# A minibinder against UPF0260 protein F4219_05560

The surface that the binder covered on UPF0260 protein F4219_05560 ran along the edge of a beta strand, taking in a cysteine-rich patch and a helical stretch near the C-terminus. The 64-residue binder met it with three helices and a short strand of its own. All structures and binding effects described here were computed, and none was measured.

Target sequence: MDNDTQSAKPFWVTKKLNEMNEKEWESLCDGCAQCCQLKFKVEDNPKYVMTPVVCKLLDLESCRCTAYEERHKLVPDCVEISPQNIDSLYWLPDTCAYRLLAEGRELYDWHPLIAGNSDKMRKLGISVANRSLSERDIHPDDLATQVVKWVENSSD

Starting binder sequence: NEDDEDDDELAAAVESVLSKIMKKAIFGSSSESPERMVRRTVRALRREGRLREMLRRFLSILNQ

Computed backbone of the complex, before any changes:
Amino acid sequence: MDNDTQSAKPFWVTKKLNEMNEKEWESLCDGCAQCCQLKFKVEDNPKYVMTPVVCKLLDLESCRCTAYEERHKLVPDCVEISPQNIDSLYWLPDTCAYRLLAEGRELYDWHPLIAGNSDKMRKLGISVANRSLSERDIHPDDLATQVVKWVENSSD
Amino acid sequence: NEDDEDDDELAAAVESVLSKIMKKAIFGSSSESPERMVRRTVRALRREGRLREMLRRFLSILNQ
């Protein structure tokens, strides 16, 4: 918000989700990459099961998609978060800016738009960096073992 | 009455519970369906003798 010197409030306070332009909308993403994790809906339960496996396009160090512009061509099931579908994306993390704003809540002080970088977010463990496995490094026949391995680790 | 019958019953129980846990992939699924992943997991657990152990853990997930 280069011209914000005369405005007391940032765009995510003053604008509704459907009033944001593409640059504003994309800047809300904190880069945690939790939405890129393989996850499953549990039958007849509001819960879901999260795995440590992330999309093959995700760069694990930067937590950024390496082919963002072409992601839906390369990964047809990749979610696109929009003002129209945000209420149906119940599996978004509680810290996701899109979810927070859709619920009328404030961004956390660690959000890159507020903190100026992602360092605090990463220190707090919000990002999947250093705790995820790329789908590109796992043979398809071994994906099932990630579900079993996850259950083994969660027994603690 | 035989060890094979116990394994068949355990395998069916594990398949049922795991199918509920992995009802539908939300995001990041490979080309393989959840149903196939469940069957592969059950087969591997049976081969390794881990059906009973994992059934307890999968049930714990559903009860949380």

Each step altered the best design so far and was compared with it. Substitutions were carried forward only when they improved the prediction.

## The first and third helices

Step 1 put phenylalanine in place of Ile61, which rested against target Trp150 and Val151 from the binder's third helix. Once it was introduced, the predicted interaction strengthened, and Phe61 was carried forward. The ring kept both neighbors and reached target Lys47, Val49 and Ser154, while its backbone hydrogen-bonded to Lys47. The larger side chain probably bridged the target's strand and helical regions better in this design.

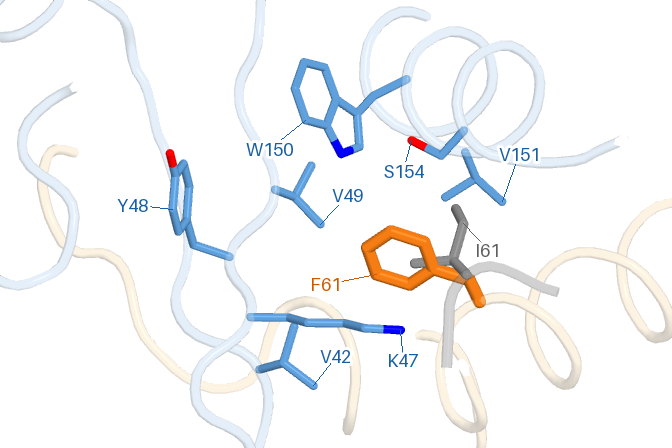
Phenylalanine (orange) in place of Ile61 (gray), with target residues in blue, including Lys47, Val49, Trp150 and Val151. Throughout, dashed lines are the polar contacts of just the one model drawn; the text goes by what most predictions agree on, which may be fewer bonds.

Step 2 put aspartate in place of Ile21, a first-helix residue that only grazed target Phe40, Lys41, Val42 and Val49. The swap left a far weaker predicted binder. No reliable pose emerged, so new contacts could not be assigned. A likely cause was the cost of stripping water from a charge beside largely nonpolar residues.

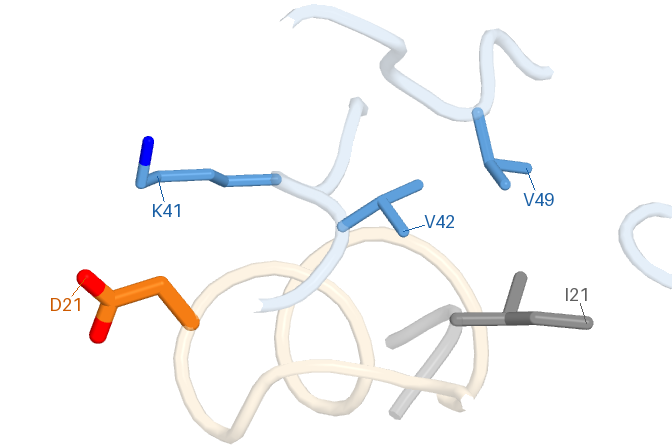
Aspartate in place of Ile21, overlaid on the earlier design's pose near target Lys41, Val42 and Val49.

Step 3 tried glutamate in place of Arg57, which had a hydrogen bond to target Ser155 and a salt bridge to Asp156. Predicted affinity showed no real departure from the best design so far. Glutamate kept the hydrogen bond but lost the bridge, suggesting that this charge pair contributed little.

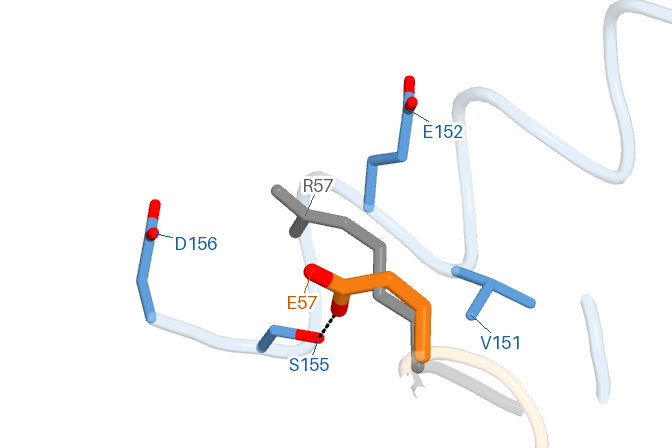
Glutamate in place of Arg57, near target Ser155 and Asp156.

Step 4 put arginine in place of Lys20, which lay against target Glu43 and shared a backbone hydrogen bond with it. With arginine introduced, the modelled interaction persisted essentially unaltered. Both contacts survived and a salt bridge to Glu43 formed, while binder Glu32 met target Pro140. Surface charge pairs compete with water, which may explain the lack of benefit.

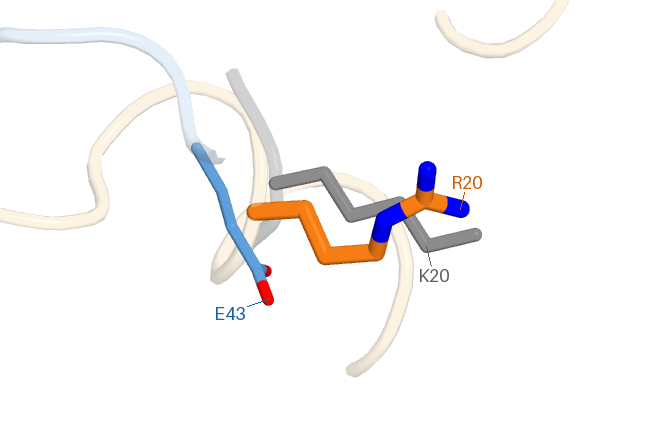
Arginine in place of Lys20, beside target Glu43.

## The strand and its surroundings

Step 5 put arginine in place of Ile26, a strand residue that paired with the backbone of target Lys39 and nestled among Lys39, Phe40, Lys41 and Trp91. The exchange made the design a weaker binder in the prediction. Arginine preserved the backbone pairing but traded that packing for contact and a hydrogen bond with target Tyr48. A branched, nonpolar side chain apparently fitted these rings and lysine stems better than a long, charged one.

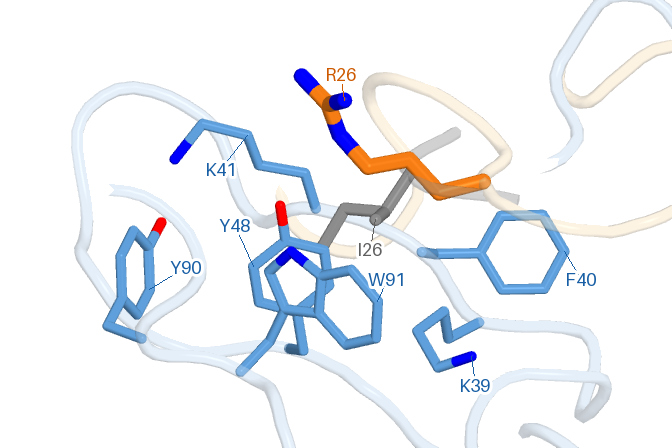
Arginine in place of Ile26, among target Lys39, Phe40, Tyr48 and Trp91.

Step 6 combined arginine in place of Thr41 with methionine in place of Arg57. The threonine had hydrogen-bonded to the backbone of target Ala144, and Arg57 had engaged target Ser155 and Asp156. Computed affinity declined from the best design so far. Binder Arg41 touched target Ala144 and Val148 and hydrogen-bonded to Thr145, while the methionine met target Glu152. Binder Ile26 and Pro34 both lost contact with target Phe40, a possible cause, although neither substitution could be blamed alone.

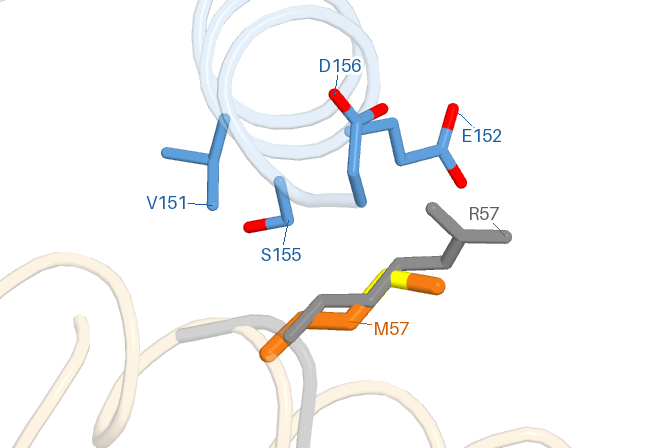
Methionine in place of Arg57, near target Glu152, Ser155 and Asp156.

Step 7 paired methionine in place of Lys20, the neighbor of target Glu43, with glutamine in place of Phe27. That phenylalanine had contacted target Cys36, Leu38, Cys55, Val75, Asp77 and Cys78 and paired with the Lys39 backbone. Once both were introduced, the predicted interaction stayed much the same. Methionine retained only the backbone bond to Glu43. Glutamine touched Cys36 and Cys78 and hydrogen-bonded to the backbone of target Val79, perhaps offsetting the lost contacts.

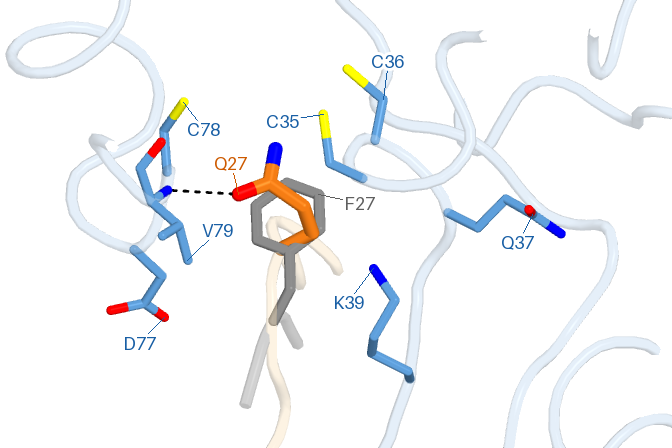
Glutamine in place of Phe27, near target Cys36, Cys78 and Val79.

Step 8 put lysine in place of Ala25, which sat against target Phe40. Swapping it in gave a stronger predicted binder, and Lys25 was kept alongside Phe61. The lysine lay along target Leu38 and Phe40 and formed a salt bridge with Asp77. Nearby, binder Phe27 reached target Gln37, and binder Ser29 engaged target Cys55 and Lys56. Lysine plausibly suited the site because its hydrocarbon stem covered nonpolar surface while its tip reached an acid.

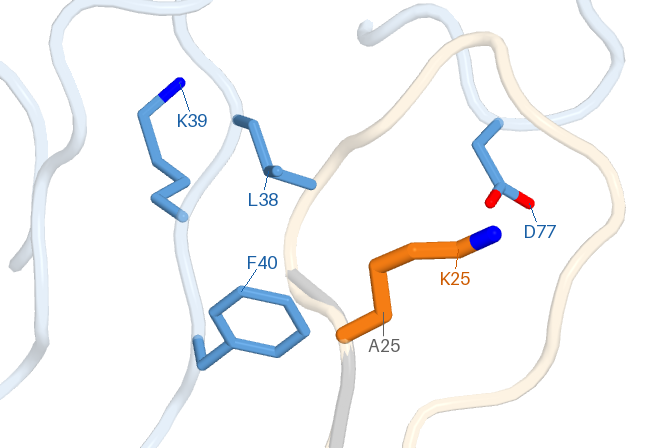
Lysine in place of Ala25, with target Leu38, Phe40 and Asp77.

Step 9 put glycine in place of Lys25, the residue spanning target Leu38, Phe40 and Asp77. Predicted affinity fell below that of the best design so far. Glycine merely brushed target Lys39 and Phe40, and binder Lys23 lost its salt bridge to target Glu43. Removing the side chain sacrificed packing and charge together, and glycine's flexibility may also have loosened the strand.

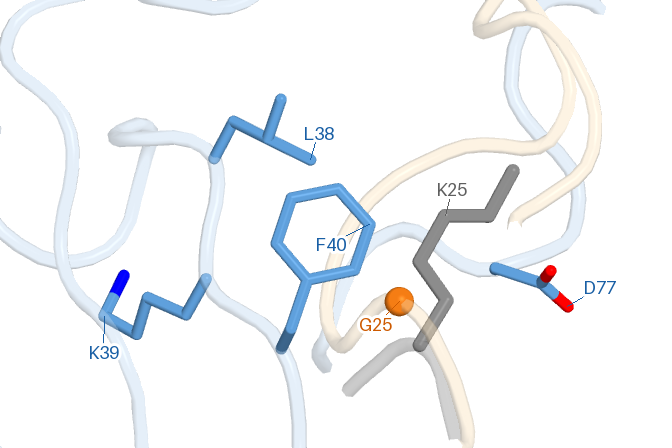
Glycine in place of Lys25, with target Leu38, Lys39, Phe40 and Asp77.

## The loops and the second and third helices

Step 10 introduced phenylalanine in place of Arg40 and tyrosine in place of Phe58. The arginine had touched target Pro140 and formed a salt bridge with Asp141, while Phe58 had leaned on target Val151. With both in place, the modelled interaction weakened. The new phenylalanine touched Asp141 without pairing with its charge, and the tyrosine found no lasting contact. Either loss could have been responsible.

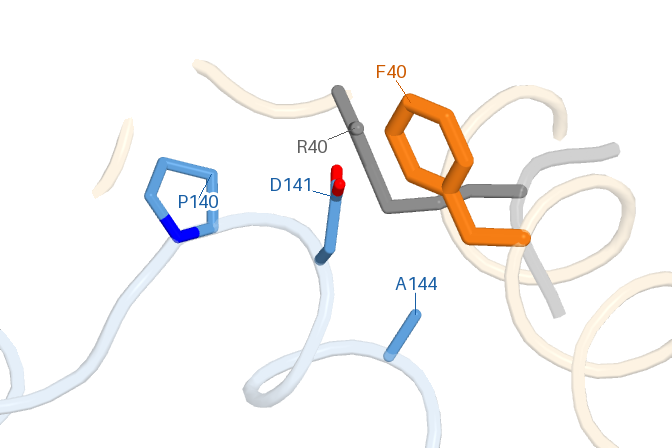
Phenylalanine in place of binder Arg40, near target Pro140 and Asp141.

Step 11 put asparagine in place of Ser30 and tryptophan in place of Gln64, residues whose backbones hydrogen-bonded to target Glu135 and Lys47, respectively. The swaps left an about equally good predicted binder. Asparagine kept the Glu135 bond, which required no particular side chain. Tryptophan exchanged its position's bond for packing against Lys47, possibly an even trade.

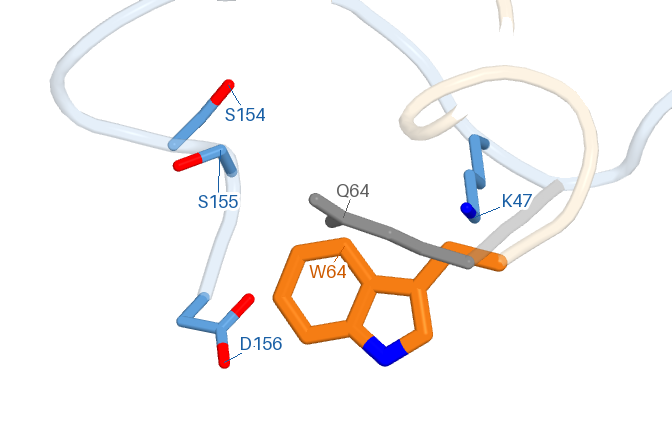
Tryptophan in place of Gln64, near target Lys47 and Ser154.

Step 12 tried arginine in place of Gly28, which followed the binder's strand and skimmed target Leu38, Val75, Asp77 and Glu135. Computed affinity dropped relative to the best design so far. Arginine lay against Leu38 and formed a salt bridge with Glu135, but binder Phe27 lost its contacts with target Cys36 and Gln37 and its backbone bond to Lys39. Glycine's small size or flexibility probably helped the end of the strand to seat.

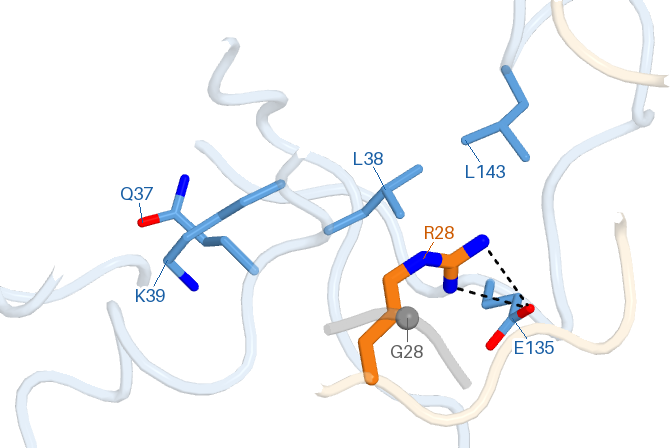
Arginine in place of Gly28, near target Leu38, Lys39 and Glu135.

Step 13 put glycine in place of Ser31, a loop residue without a persistent target contact. After this substitution, the predicted interaction remained about as strong. Glycine likewise stayed clear of the target, and a new hydrogen bond from binder Ser30 to target Glu135 brought no evident benefit.

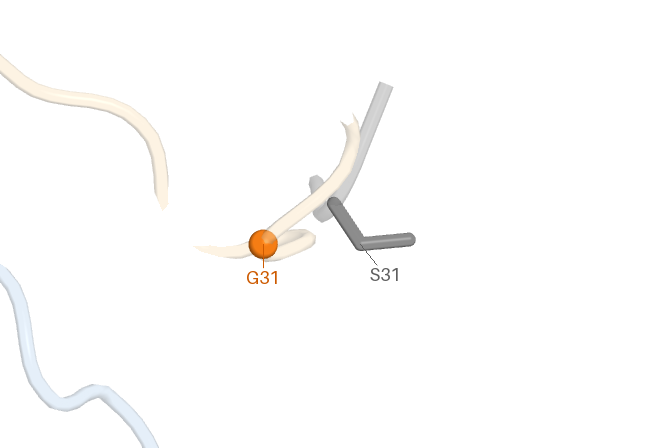
Glycine in place of Ser31, with no target residue near enough to draw.

Step 14 put isoleucine in place of Thr41, by then only lightly touching target Ala144 and Val148. The exchange produced a comparable binder in the prediction. Isoleucine settled against target Ala144 and Val147, but binder Arg40 lost its bridge to target Asp141, and binder Leu45 parted from target Val148. Gains and losses may have cancelled.

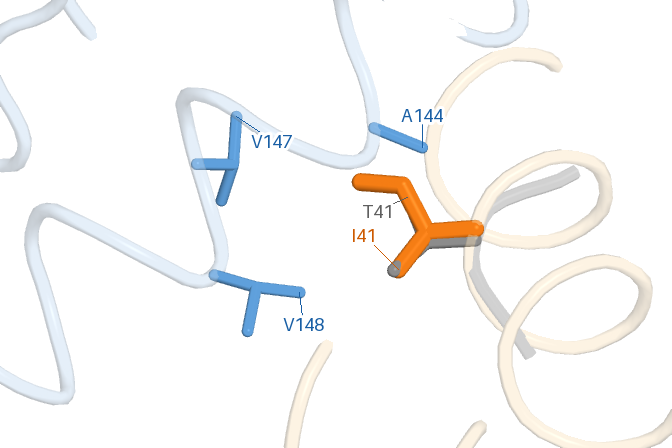
Isoleucine in place of Thr41, beside target Ala144, Val147 and Val148.

Step 15 tried tyrosine in place of Asn63, which made glancing contact with target Lys47. Predicted affinity stayed roughly level with the best design so far. The ring found no stable partner, which probably limited its effect. Elsewhere, the backbone of binder Leu62 hydrogen-bonded to target Asn45, while binder Lys23 lost its bridge to target Glu43.

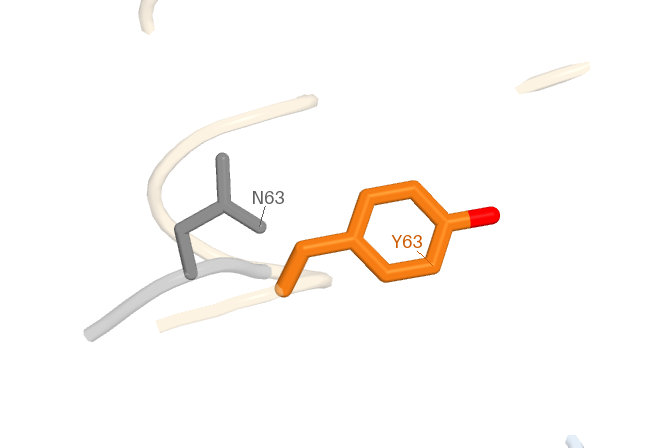
Tyrosine in place of Asn63, with no target residue near enough to draw.

## The cysteine-rich patch and the helical face

Step 16 combined tyrosine in place of Phe27 with isoleucine in place of Phe61. Phe27 had covered target Cys36, Gln37, Cys55, Val75, Asp77 and Cys78, while Phe61 had touched target Val49 and Trp150 and hydrogen-bonded to Lys47. Once both were introduced, the predicted interaction strengthened, and both were kept. Tyrosine retained the packing partners except Gln37, along with the backbone bond to target Lys39. Isoleucine met target Val147 and Val148, different partners from those it had at the start, and binder Ile21 also reached Val147. A shifted helix might reconcile this result with step 1, but neither substitution could be credited alone.

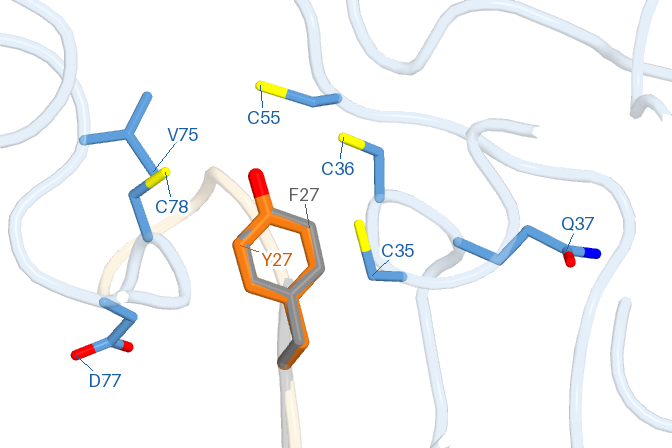
Tyrosine in place of Phe27, among target Cys36, Cys55, Val75, Asp77 and Cys78.

## The whole interface

The design from step 16 was the best overall and was predicted to bind far better than the start, from which it differed only by Lys25 and Tyr27.

Final binder sequence: NEDDEDDDELAAAVESVLSKIMKKKIYGSSSESPERMVRRTVRALRREGRLREMLRRFLSILNQ

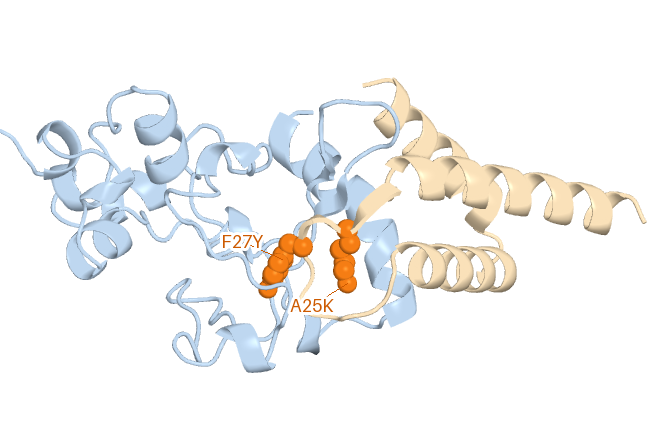
The final complex, with the target pale blue, the binder pale orange and side chains that differ from the start as orange spheres.

The predictions favored a binder strand paired with the backbone of target Lys39 and Lys41. Along it, they preferred lysine at 25, reaching over target Phe40 to Asp77, and nonpolar isoleucine at 26. The best design placed tyrosine at 27 against the cysteine-rich patch, although glutamine was tolerated in one combination. Binder position 21 favored a hydrophobic side chain, and 28 favored glycine. On the target's helical face, the best model used nonpolar binder residues at 54, 58 and 61, with binder Arg40 pairing with target Asp141.

The predictions disfavored aspartate at binder position 21, glycine at 25 and arginine at 26 or 28, as well as the paired substitutions at 41 and 57 and at 40 and 58. Those tried at 20, 30, 31, 63 and 64 made little difference. Overall, they favored added contacts that left the strand's existing packing and backbone bonds intact.